# Fitting a nanobody to the ribonuclease VapC

The target is VapC, a ribonuclease from Bacteroidota. Its site combines a protruding loop with neighboring helices that present acidic, polar and hydrophobic side chains.

Target sequence: MKKYLLDTNICIYYLNGKFSLDTKIEEIGLDNCFVSEITIAELKFGAENSLYVERNRQVVSSFQSKIQIIPIFGALDFYAKEKSRLRKSGISVDEFDLLIGATAVTNGLIMVTNNQSHFRVIDNIEIADWTVKV

Starting nanobody: QVQLVESGGGLVQAGGSLRLSCAASGFTVSDAENGWYRQAPGKQRELVAAIFVTGDTYYADFVKGRFTISRGNAKNTVYLQMNSLSVEDTAVYYCATSIPIGSRGRPKIYWGQGTQVTVSS

This is the structural model for those sequences.
């Protein structure tokens, strides 16, 4: 069974009812979906910087309680090697994207994102985009 | 660039109605959290109503079913229909917007200039 790491934008779209992601995740099975703790940090920041903080904290807390979260510690060696390789090649990648992508690779997960160009430079990454029509 | 322009304020008799409009540019209202705040003289600014990306709404307790927030996606505009107005509703009303959760764009709250609502007895 294929297993997936959802990037932050996919989580935002899911929580906001976009792209029929509720249906997609139901088909895949929530047990096969993971997020990085970096994504949880980004969602928590978004709640703090929203118009109705208390409600958005509850939205993030509910999501956090249902989704499987992967710590970044096991991805740090890959992250460091990949960051060095990309810098020596003159390629700039967002730090959070690199940490999230490293988590996907080191855990054998398919990276789900609508920003494929942000991740495709990472060695050995598999990418899916659940926001495109087939 | 994000801009919010309020309109529809004015003087109204108690028991009357007003419809506030917030014309948005630089973003799509259905992709954002939108709200109306108000501030009476000498008081703190307070949330009146919000509409979330999901379409869910929130109303402050003092609204008591009298106000309705909505958005017109074709006109990229957020509305506040205000019915059964009383003198306690006299305030400057501000439109506000934010990306609600986890935006990589580093969400920022944007405010309109405000529109005066005055309710006379």

Nothing here is measured in a lab: the structures and the effect of every mutation are computed predictions. Numbering runs sequentially along each chain rather than following an antibody scheme. Each step mutates the current lead, meaning the best binder so far, initially the starting nanobody.

## The binding loops: CDR1, CDR2 and CDR3

What happens with phenylalanine in place of both Tyr58 and Gly102?

Prediction: Computed affinity decreases. Tyr58 rests against target Tyr52, while Gly102 only grazes target Ile12. A ring may be hard to fit where glycine sits, but the variant has no reliable pose to show which mutation matters.

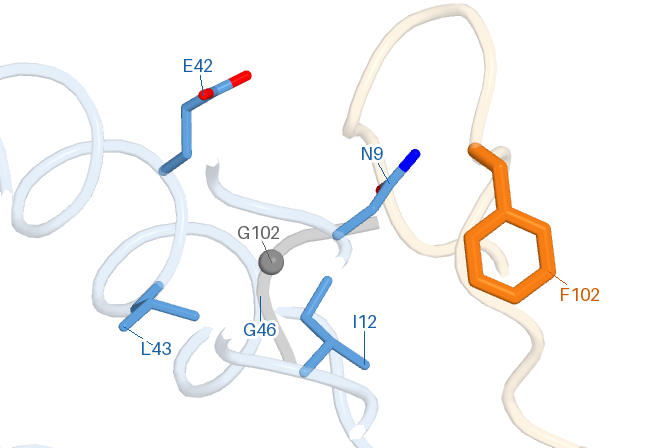
Phenylalanine (orange) in place of Gly102 (gray), overlaid on the earlier pose, with target Asn9, Ile12 and Glu42 (blue). Only one of the repeated predictions is pictured each time, with dashes for its possible hydrogen bonds; a bond that most other predictions lack is treated as absent in the text.

How about phenylalanine in place of Thr54 and glutamine in place of Asp56?

Prediction: A much weaker binder is expected. In CDR2, Thr54 touches target Asn16 and Asp56 forms a salt bridge with target Arg55. The new pose is uncertain, so added bulk and lost charge both remain suspects.

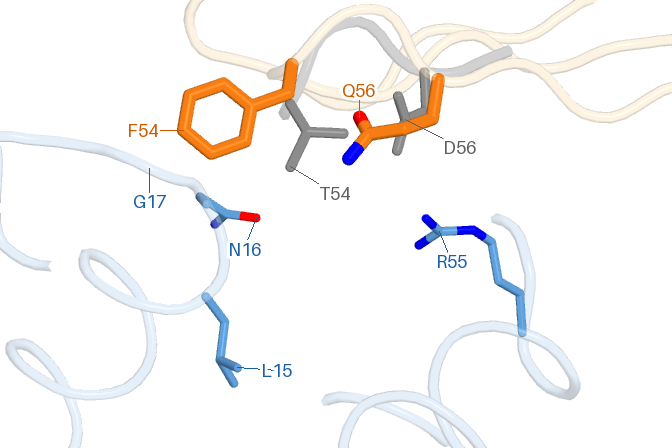
Phenylalanine in place of Thr54 and glutamine in place of Asp56, with target Asn16 and Arg55.

What does threonine in place of Val53 do?

Prediction: Modelled affinity decreases. Threonine keeps valine's contact with target Asn16 and adds a hydrogen bond to it, while binder Pro107 loses contact with target Phe45. Perhaps the new bond does not repay the cost of stripping water from a hydroxyl.

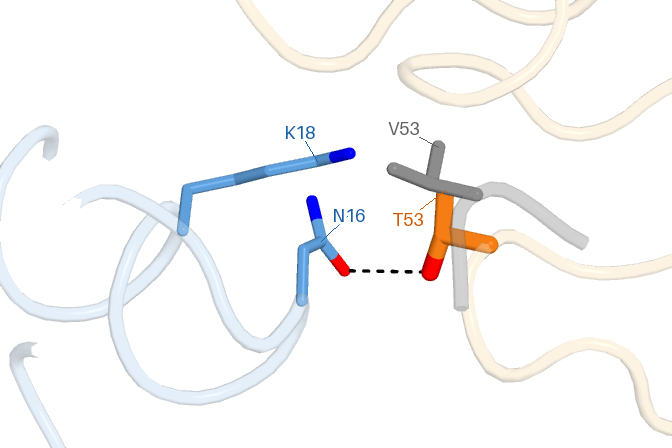
Threonine in place of Val53, with target Asn16 and Lys18.

What about alanine in place of Phe52 and aspartate in place of Ser98?

Prediction: Expected affinity is about the same, and the current lead stays. Alanine gives up the ring's packing against target Tyr52 and Arg55, and aspartate loses serine's hydrogen bond to the backbone of target Asn49. New contacts may compensate, including a bond from binder Thr54 to target Arg55.

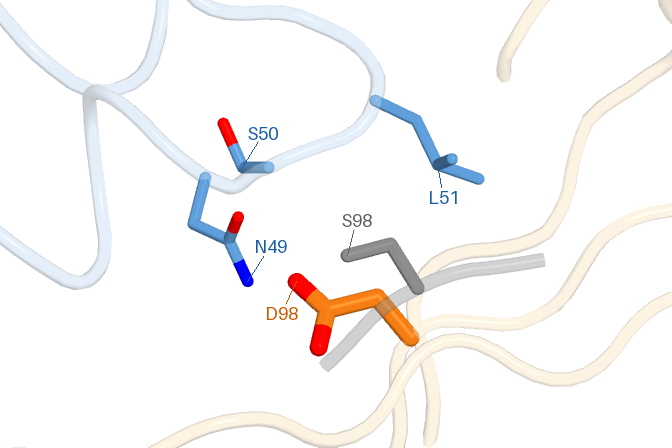
Aspartate in place of Ser98, with target Asn49, Ser50 and Leu51.

How does leucine in place of Glu33 fare?

Prediction: Computed affinity decreases sharply. This CDR1 glutamate hydrogen-bonds to target Asn56 and the backbone of target Leu51. Leucine's side chain can do neither, which may be why the variant cannot be placed with confidence.

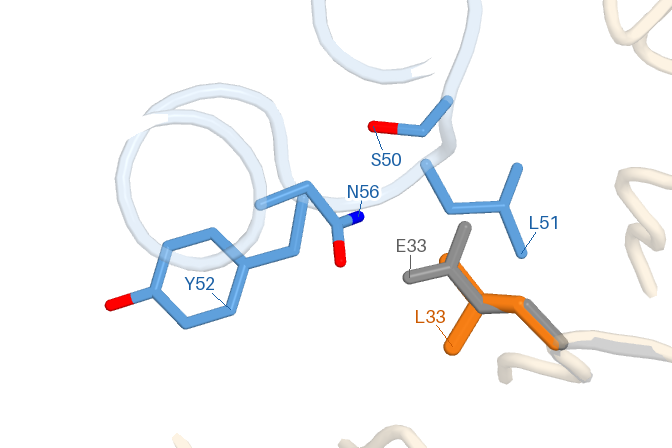
Leucine in place of Glu33, overlaid on the earlier pose, with target Leu51, Tyr52 and Asn56.

## CDR3 and the acidic patch

What follows from methionine in place of Arg104 and serine in place of Pro107?

Prediction: This is expected to be a weaker binder. Arg104 forms salt bridges with target Glu42 and Asp97, and Pro107 nestles against target Phe45, Gly46 and Asn49. Lost charge or a floppier loop could be responsible, though no dependable pose emerges.

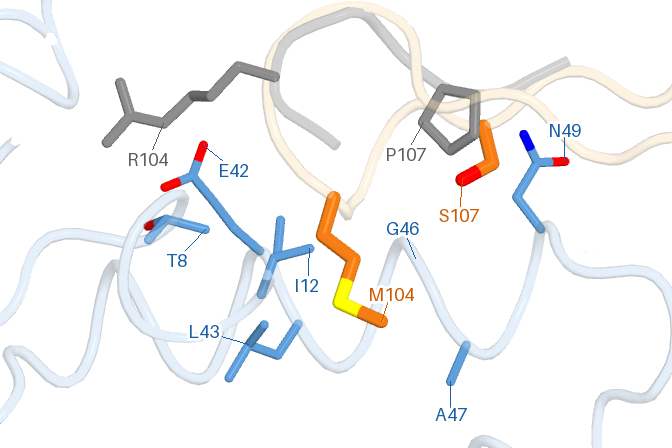
Methionine in place of Arg104 and serine in place of Pro107, overlaid on the earlier pose, with target Glu42, Gly46 and Asn49.

What about arginine in place of Pro100 and tyrosine in place of Arg106?

Prediction: Modelled affinity increases, and this becomes the current lead. Both old residues merely brush the target. Now Arg100 lies against target Ile12, while Tyr106 packs against target Glu42 and Phe45 and hydrogen-bonds to the glutamate. A ring with a hydroxyl plausibly suits that mixed surface, but either mutation could supply the gain.

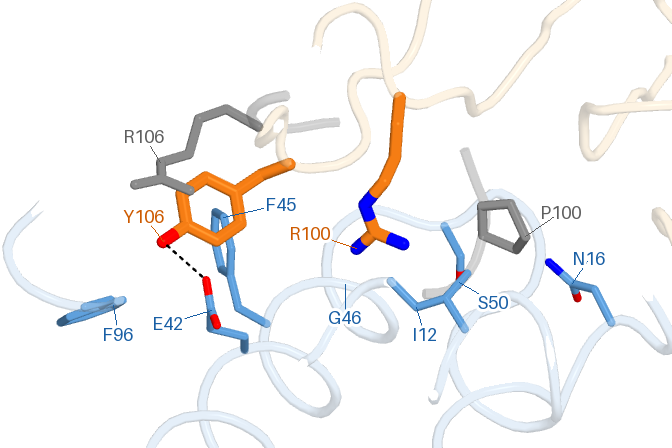
Arginine in place of Pro100 and tyrosine in place of Arg106, with target Ile12, Glu42 and Phe45.

What comes of threonine in place of both Ser98 and Ile101?

Prediction: A stronger binder is expected, and both mutations carry forward. Position 98 loses its bond to target Asn49, and position 101 has no lasting contact before or after. The benefit may be indirect, since binder Arg104 gains packing against target Asp94 and Phe96.

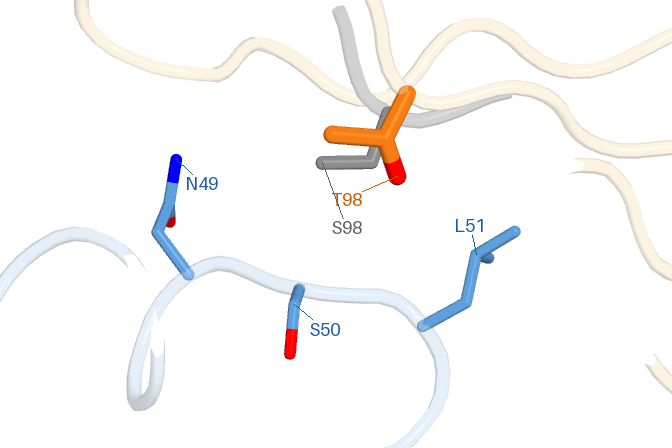
Threonine in place of Ser98, with target Asn49, Ser50 and Leu51.

And proline in place of Ser103?

Prediction: Computed affinity is essentially unchanged, so the current lead keeps serine. Either residue only skims target His118, suggesting that this side chain contributes little.

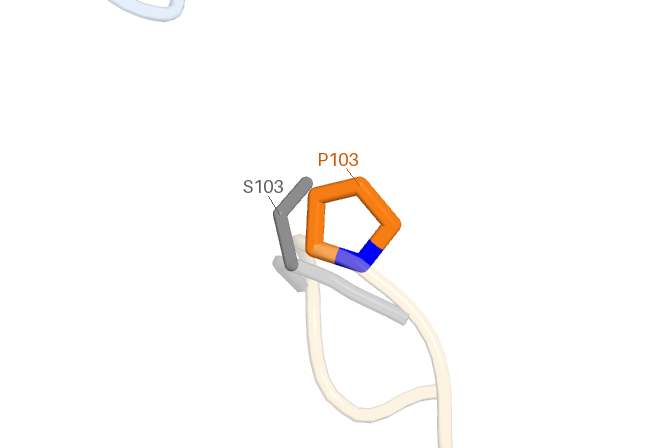
Proline in place of binder Ser103.

## The target's protruding loop and nearby helices

What does isoleucine in place of Glu33 do?

Prediction: Expected affinity decreases steeply. Like leucine, isoleucine cannot reproduce glutamate's hydrogen bonds to target Leu51 and Asn56, and no trustworthy pose results. Hydrophobic bulk seems a poor substitute here.

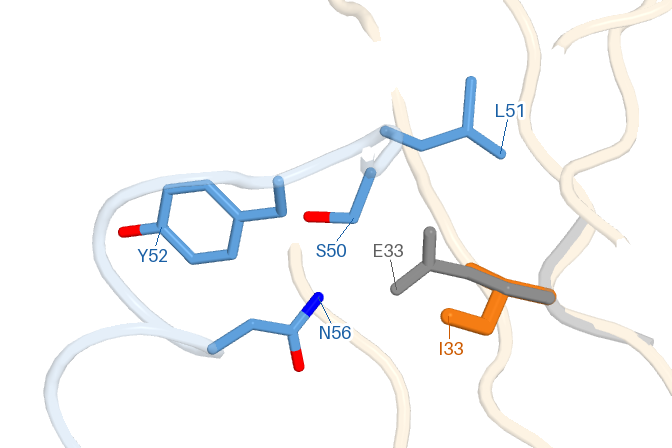
Isoleucine in place of Glu33, overlaid on the earlier pose, with target Leu51, Tyr52 and Asn56.

How does alanine in place of Ile99 fare?

Prediction: Modelled affinity increases, and alanine joins the current lead. Neither residue steadily touches the target, yet the interface shifts. Binder Glu33 and Ala50 now meet target Tyr52, and binder Thr98 meets target Ser50, while binder Glu33 and Tyr37 lose their bonds to the backbone of target Leu51. A smaller side chain may let CDR3 settle differently.

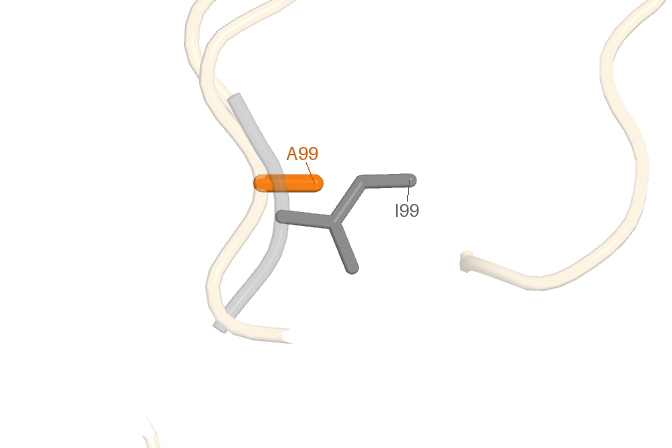
Alanine in place of binder Ile99.

What happens with methionine in place of Arg100?

Prediction: The variant is expected to be a far weaker binder. Both side chains lie against target Ile12, so that contact does not explain it. Binder Glu33 and Ala50 lose their packing against target Tyr52, suggesting that arginine's charge or shape supports the wider arrangement.

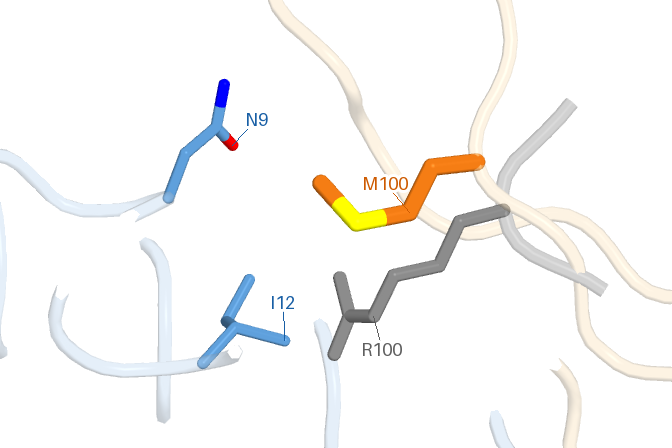
Methionine in place of Arg100, with target Asn9 and Ile12.

What about serine in place of Glu33 and lysine in place of Tyr106?

Prediction: There is a large decrease in computed affinity. Serine appears too short to reach target Tyr52 and Asn56, and lysine keeps none of tyrosine's hold on target Glu42 and Phe45, despite a charge that complements the glutamate. Either loss could matter.

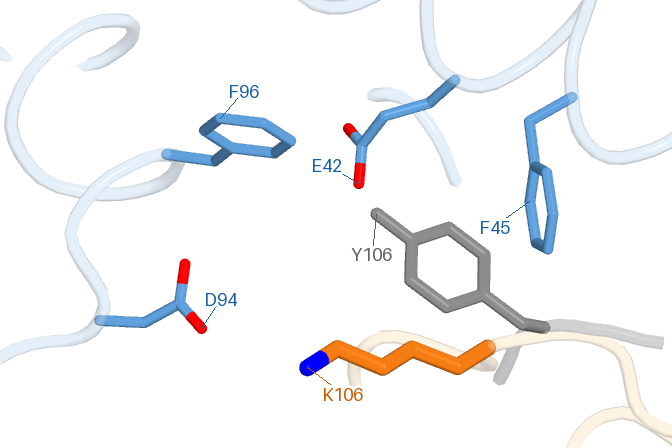
Lysine in place of Tyr106, with target Glu42, Phe45, Asp94 and Phe96.

How about tyrosine in place of Glu33 and aspartate in place of Val53?

Prediction: A much weaker binder is expected. Tyrosine may crowd the space glutamate fills beside target Tyr52 and Asn56, and aspartate puts a charge where valine touches target Asn16. With the pose unresolved, both explanations are tentative.

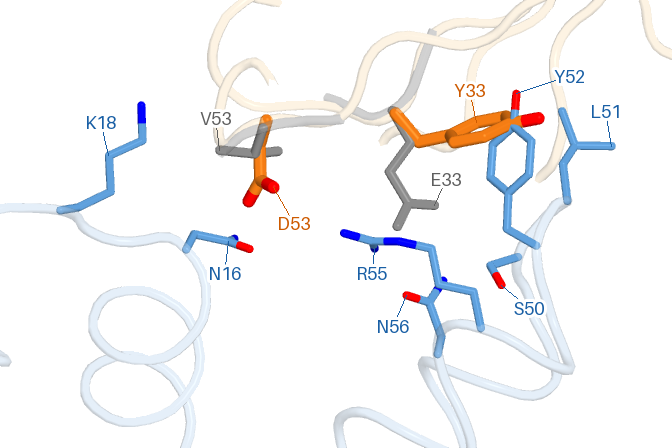
Tyrosine in place of Glu33 and aspartate in place of Val53, overlaid on the earlier pose, with target Asn16, Tyr52 and Asn56.

What follows from aspartate in place of Glu33 and phenylalanine in place of Arg100?

Prediction: Modelled affinity decreases greatly. Aspartate keeps the charge but, one carbon shorter, loses the bond to target Asn56 and the packing against target Tyr52. Phenylalanine still touches target Ile12, but so does methionine at this position, so both mutations may contribute.

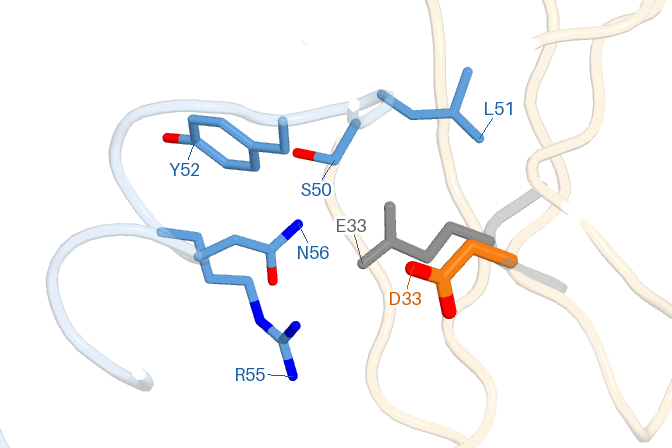
Aspartate in place of Glu33, with target Leu51, Tyr52 and Asn56.

## The base of CDR3

What comes of valine in place of Ala96 and phenylalanine in place of Thr97?

Prediction: Expected affinity decreases sharply. Both original residues lightly touch target Leu51. Valine packs against it, phenylalanine finds no steady partner, and binder Glu33 and Ala50 come away from target Tyr52. The extra bulk may shift the fit.

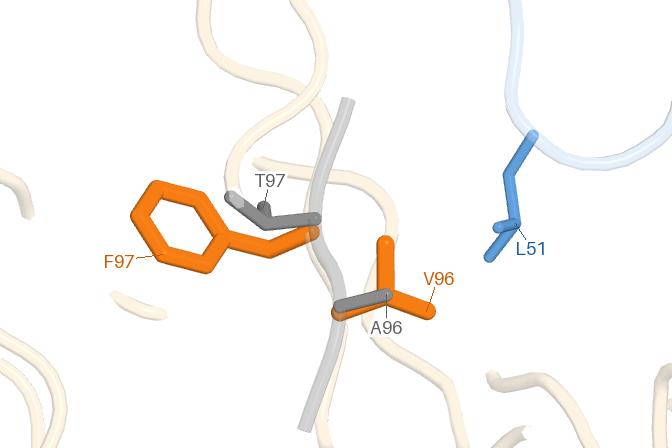
Valine in place of Ala96 and phenylalanine in place of Thr97, with target Leu51.

And leucine in place of Ala96, alone?

Prediction: This is expected to be a far weaker binder. Leucine turns a glancing touch on target Leu51 into close packing, but binder Tyr37 loses its own packing there, as do binder Glu33 and Ala50 at target Tyr52. The added contact seems to displace more useful ones.

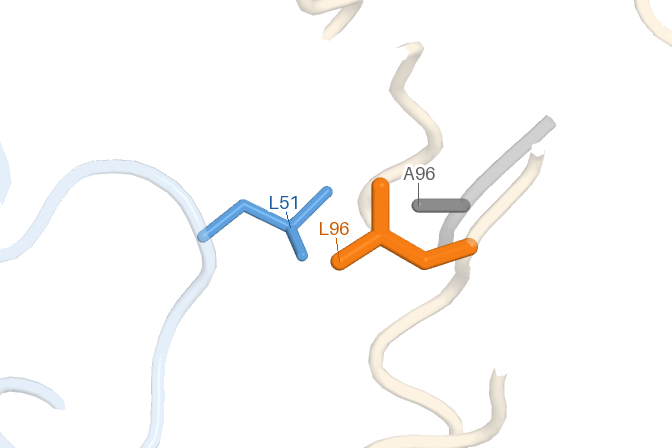
Leucine in place of Ala96, with target Leu51.

What happens with serine in place of Thr98 and glycine in place of Ser103?

Prediction: Computed affinity decreases by a wide margin. In the current lead, Thr98 touches target Ser50 and hydrogen-bonds to the backbone of target Leu51; serine bonds to the backbone of target Asn49 instead. Position 103 has no stable contact either way, although glycine could loosen the loop, so the effects cannot be separated.

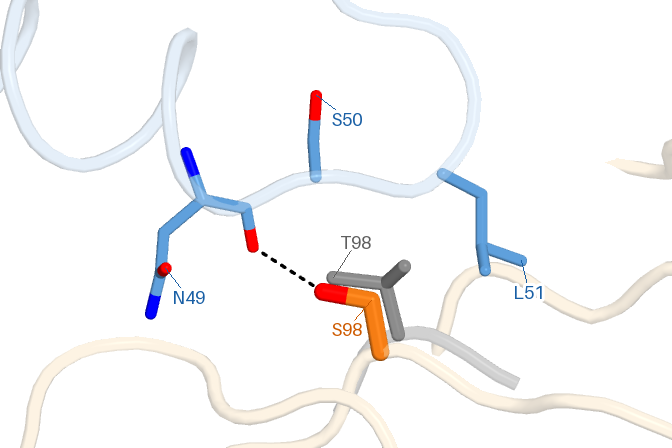
Serine in place of Thr98, with target Asn49, Ser50 and Leu51.

## The whole interface

The best design carries Thr98, Ala99, Arg100, Thr101 and Tyr106, all in CDR3. It is expected to be a far stronger binder than the starting nanobody, and its interface is modelled with confidence.

Final sequence: QVQLVESGGGLVQAGGSLRLSCAASGFTVSDAENGWYRQAPGKQRELVAAIFVTGDTYYADFVKGRFTISRGNAKNTVYLQMNSLSVEDTAVYYCATTARTGSRGYPKIYWGQGTQVTVSS

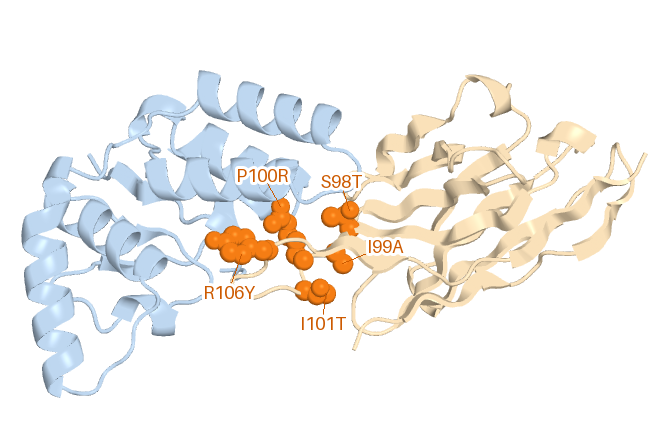
The final complex, with the target pale blue, the binder pale orange and the mutated side chains as orange spheres.

Around the target's Leu51 and Tyr52, the predictions favor a close-fitting cradle that includes binder Tyr37, Leu47, Ala50, Phe52, Ile109 and Trp111. They prefer glutamate at binder position 33, apparently because it reaches target Asn56, and small alanines at 96 and 99. Binder Thr98 also fits this arrangement, though it is never tested alone.

Along the helices, they favor binder Arg104 facing target Glu42, Asp94 and Asp97, binder Tyr106 against target Glu42 and Phe45, and binder Pro107 beside target Gly46, each supported only by paired mutations. Single mutations support arginine at binder position 100, beside target Ile12, and valine over threonine at 53.

The changes to avoid, on these predictions, are replacing the binder's Glu33, enlarging its Ala96 and trading its Arg100 for a hydrophobic residue. An extra local contact is no guarantee of a better design when the rest of the interface moves to accommodate it.